# A nanobody against a DUF4783 domain-containing protein

The surface this nanobody covers takes in one side of a helix, the strands beside it and nearby loops, mixing aromatic side chains with polar and charged ones. It belongs to a DUF4783 domain-containing protein from an Acidobacteriota bacterium. Every structure and binding effect here comes from computation, not measurement.

Target sequence: MKLWTRVAFVMMLSVPLVASAQFRDLDAAMSNLERGFGSGDVDAIVAGISADDQVQLQFPSLTDKSGFFGRDQAAYFFDGLFNKVKPAGFERVKVQKVSSEGQYHITAKWTISTGDVTLHIVLRQKDGKWSVASVRSAD

Starting nanobody: QVQLQESGGGLVQAGGSLRLSCAASGSIVSIYLMGWYRQAPGKQRELVAVILDDETRYADSVKGRFTISRDNAKNTVYLQMDSLRPEDTAVYYCNANNISRKGADYWGQGTQVTVSS

Modelled complex:
């Protein structure tokens, strides 16, 4: 699913390189989330985490190890989590731009061994790159 | 404030062994996500091993050769390095992360490991 509304806003200025770069970066981030959570691809998720910042991971019904992790530590977190819950699918439900914070908030249905889990994912842009700022299960 | 002091680095021949130690300034080794990282010249720092509770994880490049462990009474984390290779040459860093609080991530100053061929 593509973010065509961003392209539409840029069309008035005729700056397709800027729109394409932002759109391509966001599309890459979305693709990484879909692959990571959908099939248990830890490397895909970690590729979306900044090396210079921590990600907040909160899965209260699935693990007691919720908290703040650096990129390589998040790989440890997801490796352990995915071995327990066996990811099998990911479907975007809602994508909302939060302009005041430079963020996208994504609600998704995550299919795991015990059923469907609602995820709330926050993507944040810094220095022209989108990264995962937080992932929370809604339970 | 958490302070971490690595020791045990040095020069060793390929195929040899070293044991690194990371002494913590407080009783945190049983609670924090503890880990070893390394940085070779011209490369990014990479995770080598982590331990939290009873669970450990290793980088694929060291699995089967390195063992992370801890002694809660001594507030110390260890990295036993066996079957060392020249590509293991790096500065090794200890890390402690209080995952319950953003930015509560502490690093030692590092210890040099050099593996000669």
């Amino acid at each position: 699913m593509k973010l065509w509304t961003r392209v539409a806003f840029v069309m008035m200025l005729s700056v397709p390189l800027v729109a394409s770069a932002q759109f391509r970066d966001l599309d890459a981030a979305m693709s990484n989330l879909e692959r990571g959570f959908g099939s248990g691809d830890v490397d895909a998720i970690v590729a979306g985490i900044s090396a210079d910042d921590q990600v907040q991971l909160q899965f209260p019904s699935l693990t007691d190890k919720s908290g703040f992790f650096g990129r390589d530590q998040a790989a440890y977190f997801f490796d352990g989590l995915f071995n327990k819950v066996k990811p099998a699918g990911f479907e975007r439900v809602k994508v909302q731009k939060v302009s005041s914070e430079g963020q996208y908030h994504i609600t998704a249905k995550w299919t795991i061994s015990t059923g469907d889990v609602t995820l709330h994912i926050v993507l944040r842009q810094k220095d022209g790159k989108w990264s995962v700022a937080s992932v929370r299960s809604a339970d | 404030q958490v302070q971490l002091q690595e020791s045990g680095g040095g020069l060793v021949q390929a195929g040899g062994s070293l044991r690194l130690s990371c002494a913590a300034s407080g009783s945190i080794v049983s609670i924090y996500l503890m880990g070893w990282y390394r940085q070779a010249p011209g490369k990014q720092r990479e995770l080598v091993a982590v331990i939290l509770d009873d669970e450990t994880r290793y980088a694929d490049s060291v699995k089967g050769r390195f063992t992370i462990s801890r002694d809660n009474a001594k507030n110390t984390v260890y990295l036993q390095m066996d079957s060392l290779r020249p590509e293991d040459t790096a500065v090794y860093y200890c890390n402690a992360n209080n995952i319950s609080r953003k930015g509560a991530d502490y690093w030692g100053q590092g210890t040099q490991v050099t593996v000669s061929s």

Numbering is sequential along each chain, not by an antibody scheme. Each mutant is built on the best design so far, the incumbent, and compared with it.

## The CDR2 edge

Is the D53→K mutant expected to keep, gain or lose binding?

Result: Likely to keep it, and the incumbent stays. Binder D53 forms a salt bridge with target K65. Lysine instead pairs with target D64 and hydrogen-bonds to its backbone, while binder E55 settles against K65. With opposite charges adjacent on this loop, one pairing seems to replace the other.

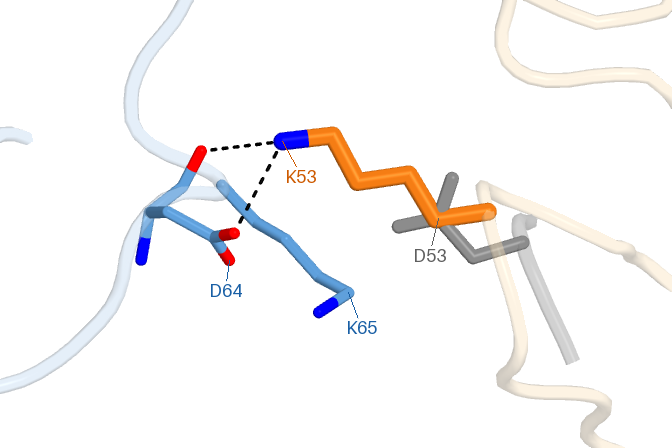
D53→K near target D64 and K65, with the old side chain gray, the new one orange and target residues blue. Dashes in these pictures mark polar contacts in a single prediction; some don't hold up in repeat predictions, and the text doesn't count them.

How does E55→I fare against the incumbent in the prediction?

Result: About equally, so it is not adopted. The glutamate only grazes target K65 and Y76, and isoleucine just brushes Y76. Neither appears to contribute much here.

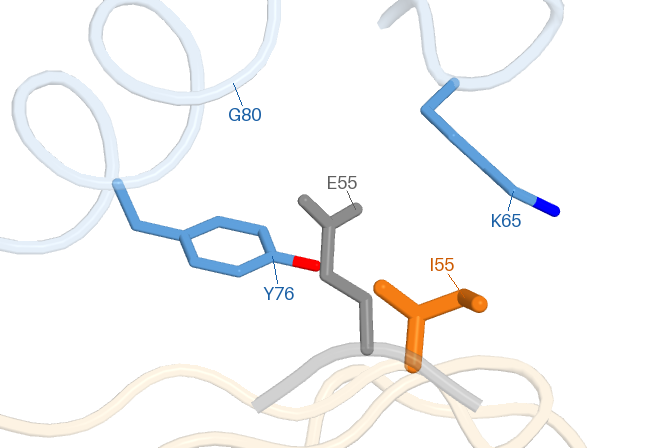
E55→I beside target K65, Y76 and G80.

## Where strand meets helix

Does N97→G + I99→M help or harm predicted binding?

Result: It harms it greatly and is dropped. Binder N97 hydrogen-bonds to target Q73 and the backbone of F68. Binder I99 rests against target K65 and F69 and pairs backbone to backbone with F68. The mutant cannot be placed reliably. Glycine's missing amide is a plausible cause, but methionine may share the blame.

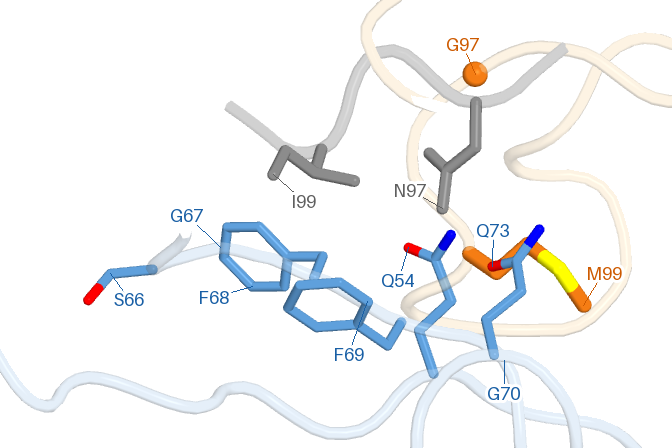
N97→G + I99→M laid onto the incumbent's pose, near target F68, F69 and Q73.

Would L52→A be worth keeping for predicted binding?

Result: No, it declines sharply. The leucine lies against target K65 and Y76, and with alanine no dependable binding arrangement emerges. This lone substitution suggests that nonpolar bulk matters here, presumably to cover the tyrosine ring and the lysine's hydrocarbon stem.

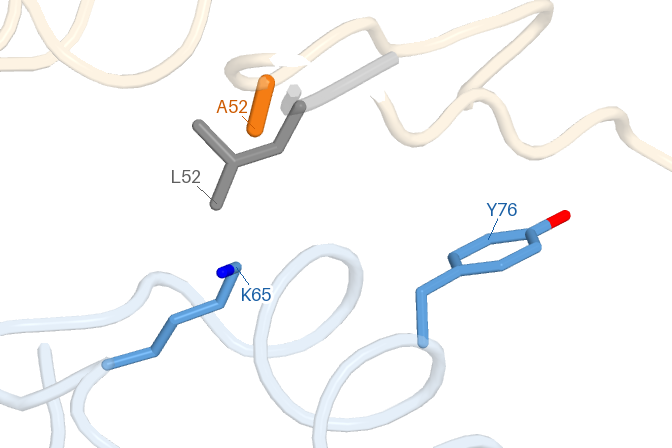
L52→A next to target K65 and Y76.

Would D53→E + N97→S + I99→V be expected to outcompete the incumbent?

Result: No, it would plausibly lose by far. Its position on the target is uncertain, so new contacts cannot be read. Glutamate keeps the charge that pairs with target K65, but serine and valine shorten the side chains reaching Q73 and F69. Even conservative substitutions can be costly together.

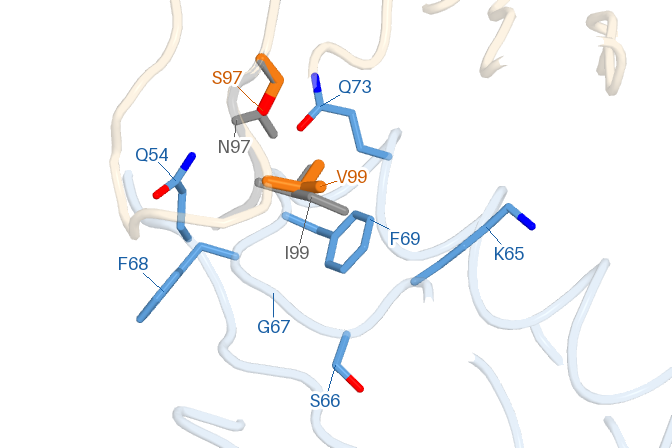
N97→S and I99→V from this mutant, laid onto the incumbent's pose near target F68, F69 and Q73.

Should we expect E55→V + N97→Y to keep, gain or lose binding?

Result: Likely to lose a great deal, so it is discarded. Valine meets target Y76. Tyrosine lies against target F69 and Q73 and hydrogen-bonds to Q54 and the backbones of F68 and G70, while binder Y37 gains a bond to D72.

However, target Q73 loses its hydrogen bonds from binder positions 95 and 97, and binder L33 and I99 part from F69 and K65 respectively. The large ring may disturb its neighbours, though its effect is not isolated.

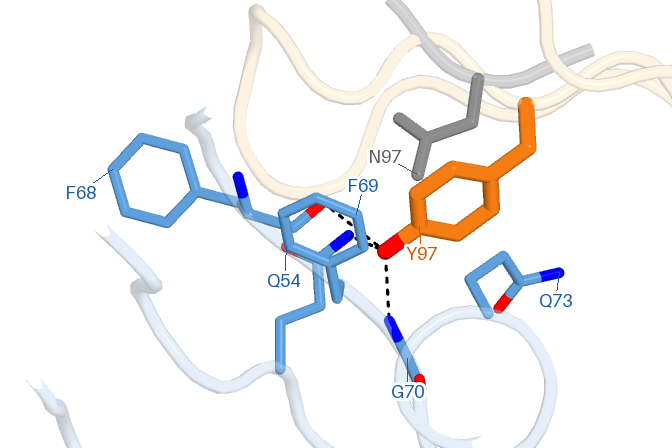
N97→Y from this mutant, among target Q54, F68, F69, G70 and Q73.

## Along CDR3

How does G103→N compare with the incumbent when modelled?

Result: About equally, and glycine stays. Both residues hydrogen-bond to target Q54 through their own backbone, which probably explains the tolerance. Nearby, binder I99 trades contact with target K65 for G67.

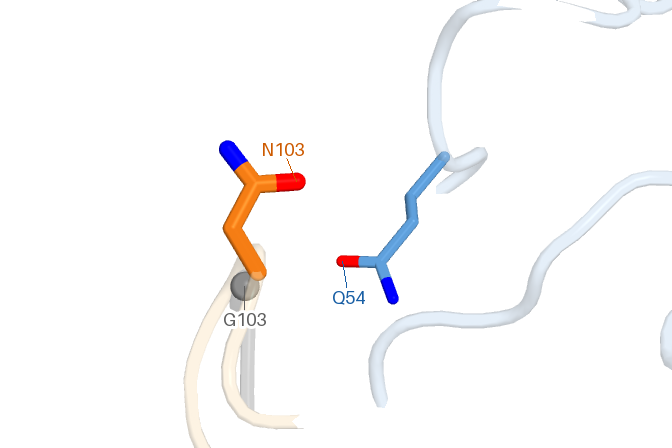
G103→N beside target Q54.

Is D53→Y + I99→T + R101→K predicted to help or harm?

Result: It harms, and is set aside. Tyrosine touches target D64 but gives up the K65 salt bridge. Threonine keeps the F68 backbone pairing and F69 contact, leaves K65, meets G67 and bonds to the S66 backbone. Position 101 only skims target F68 either way. Losing a charge pair and some nonpolar surface may outweigh the gains.

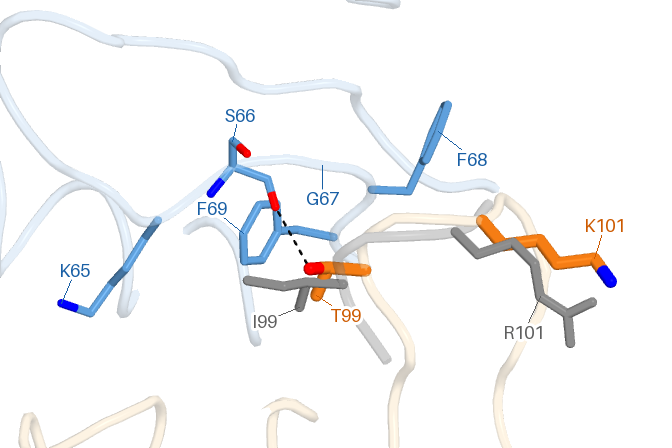
I99→T and R101→K from this mutant, along target K65 to F69.

## The helix face and the rim

If R57→Y were adopted, would predicted binding benefit?

Result: Yes, it improves, and this mutant becomes the incumbent. Arginine lies along target Y76 and D79, forming a salt bridge with the latter. Tyrosine gives up that bridge, still touches both residues and also covers A75. A broad ring seems worth more on this helix than a charge pair, which must compete with water.

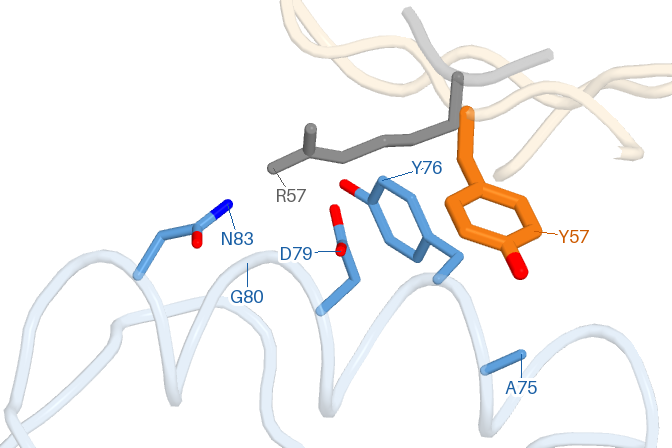
R57→Y by target A75, Y76 and D79.

Would K102→R be expected to outcompete this incumbent?

Result: Plausibly not, as they look evenly matched, and lysine stays. Both side chains lean on target F68. Lysine also sits near the like-charged target R124, a closeness arginine avoids without evident benefit.

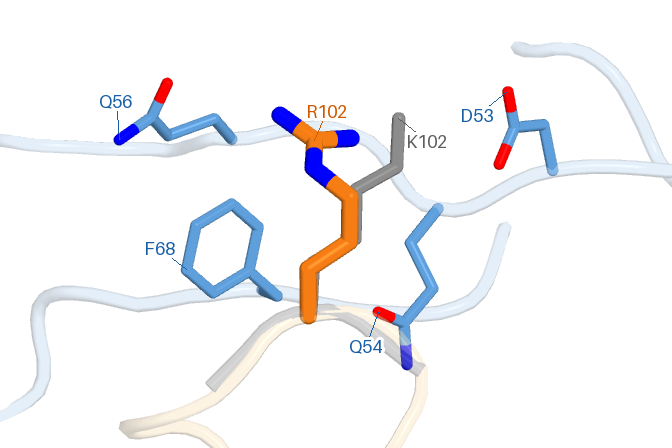
K102→R near target Q54, Q56 and F68.

Is L33→G + V50→L likely to keep, gain or lose binding?

Result: Likely to lose heavily, so it goes no further. Binder L33 spans target F69, Q73 and Y76, and binder V50 also meets Y76. The mutant finds no trustworthy placement. Glycine could leave a cavity and the longer leucine could crowd the tyrosine, but the two effects cannot be separated.

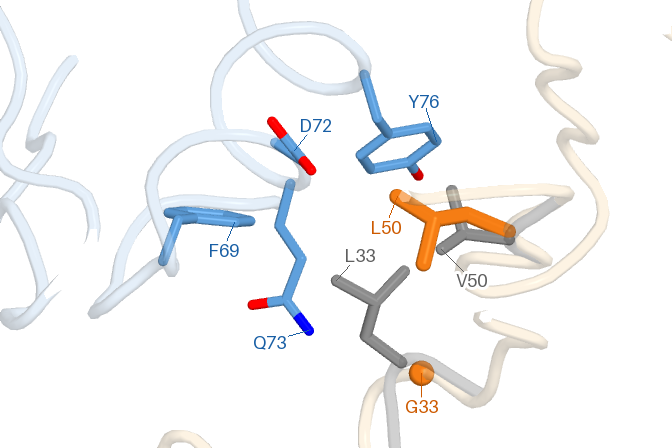
L33→G + V50→L laid onto the incumbent's pose, facing target F69, Q73 and Y76.

How does E55→D + K102→R + D105→Q fare in the prediction?

Result: Better, and all three are carried forward. In the incumbent's model, E55 now forms a salt bridge with target K65, which aspartate preserves. Arginine stays on target F68 and adds a hydrogen bond to the Q54 backbone. Glutamine, like the aspartate it replaces, grazes target Q54, and also edges toward Q73. K102→R alone made little difference, so the gain seems to need one or both of its companions.

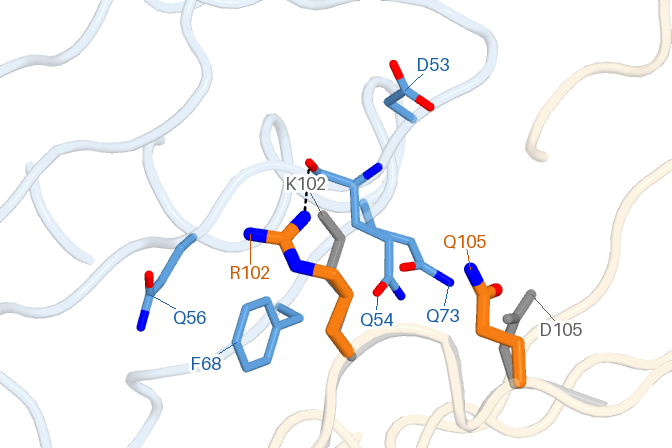
K102→R and D105→Q from this mutant, near target Q54, F68 and Q73.

## CDR1 and the base of CDR3

Does V29→G + I31→T help or harm computed binding?

Result: It helps, giving a new incumbent. Neither position touches the target consistently, before or after. Elsewhere, binder L52 regains contact with target Y76, binder D55 hydrogen-bonds to Y76, and binder N97 bonds to Q54. A less hydrophobic, more flexible CDR1 might let the other loops settle, but direct contacts do not explain the gain.

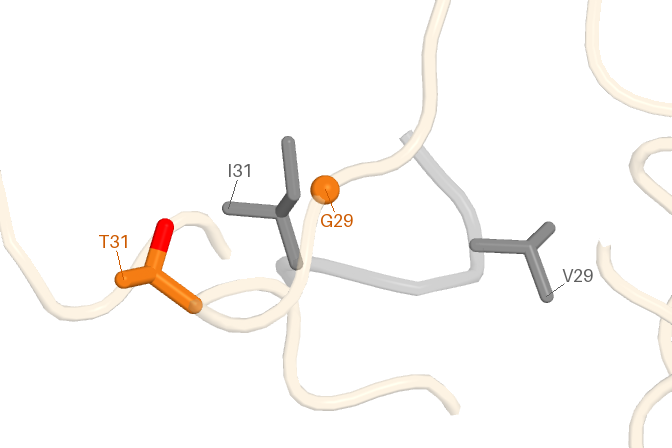
V29→G + I31→T, with the old binder laid onto the new pose and no target residue close enough to draw.

Would N97→G alone be worth keeping, judged by predicted binding?

Result: No, it declines, and asparagine stays. Its amide, able to donate and accept hydrogen bonds, links target Q54, Q73 and the F68 backbone. Glycine makes no lasting contact, which suggests that this network matters in its own right.

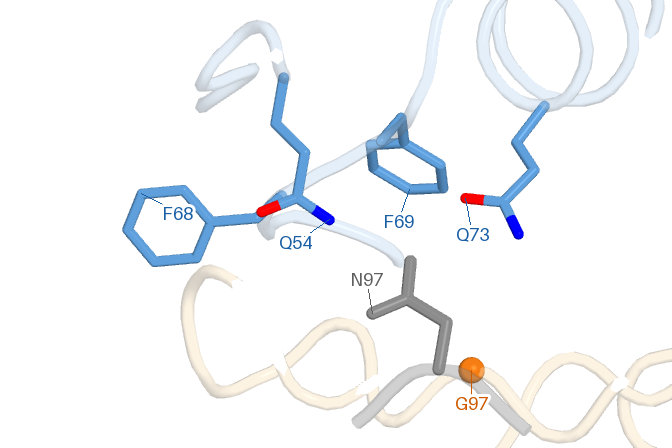
N97→G amid target Q54, F68, F69 and Q73.

Would Y57→M + N97→T be expected to outcompete the incumbent?

Result: No, it would plausibly lose by a wide margin, and is not kept. Methionine touches target Y76 and D79 but misses A75. Threonine holds target Q73 yet loses Q54 and the F68 backbone. Binder D55 also leaves Y76, and binder N95 loses its bond to Q73. A new salt bridge from binder R102 to target D53 apparently cannot compensate, and either substitution could be responsible.

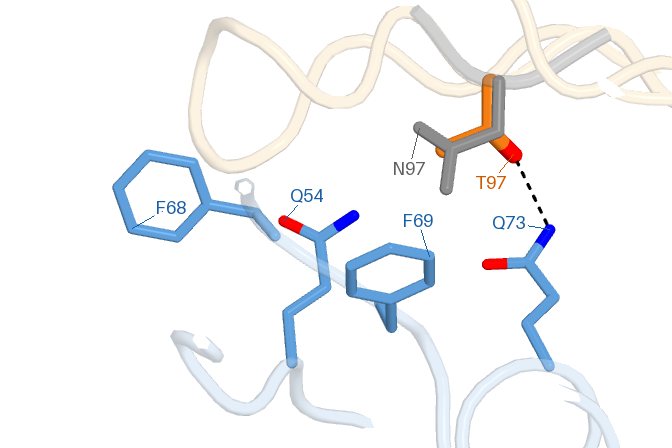
N97→T from this mutant, near target Q54, F68, F69 and Q73.

## What this target wants

The best design carries V29→G + I31→T + E55→D + R57→Y + K102→R + D105→Q. It is predicted to bind far better than the starting nanobody, with a confidently modelled interface.

Final nanobody: QVQLQESGGGLVQAGGSLRLSCAASGSIGSTYLMGWYRQAPGKQRELVAVILDDDTYYADSVKGRFTISRDNAKNTVYLQMDSLRPEDTAVYYCNANNISRRGAQYWGQGTQVTVSS

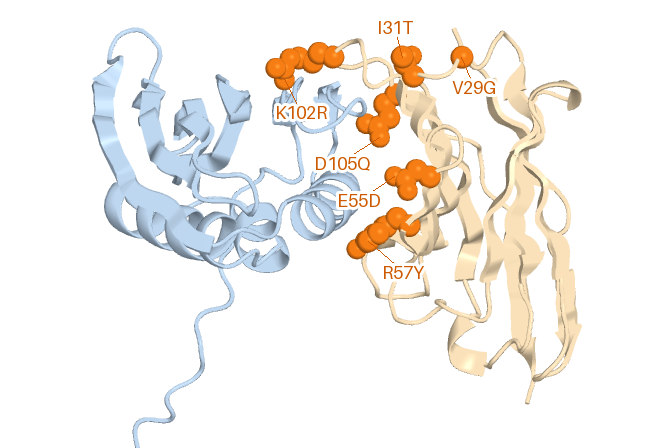
The final complex, with the target pale blue, the binder pale orange and side chains that differ from the start as orange spheres.

The predictions favor nonpolar cover for target Y76 and F69, supplied by binder L33, V50, L52 and I99, with L47 against D72. On the helix at target A75, Y76 and D79, they prefer tyrosine to arginine at binder position 57.

They also favor a precise polar centre. Binder N97 links target Q54, F68 and Q73, while binder Y37, N95 and, in the final model, Q105 hydrogen-bond to Q73. The backbones of binder positions 99 and 103 hold target F68 and Q54. At the rim, the best design pairs its D55 with target K65 and lays its R102 on F68, although neither substitution is shown to help alone. The same caution applies to the smaller CDR1 residues at 29 and 31.

Binder positions 53, 55, 102 and 103 each tolerate a single substitution. The predictions argue most clearly against trimming L52 to alanine or replacing N97, since every mutant lacking that asparagine fares worse. They also discourage changes at 33, 50 and 99, though these are tested only in combination.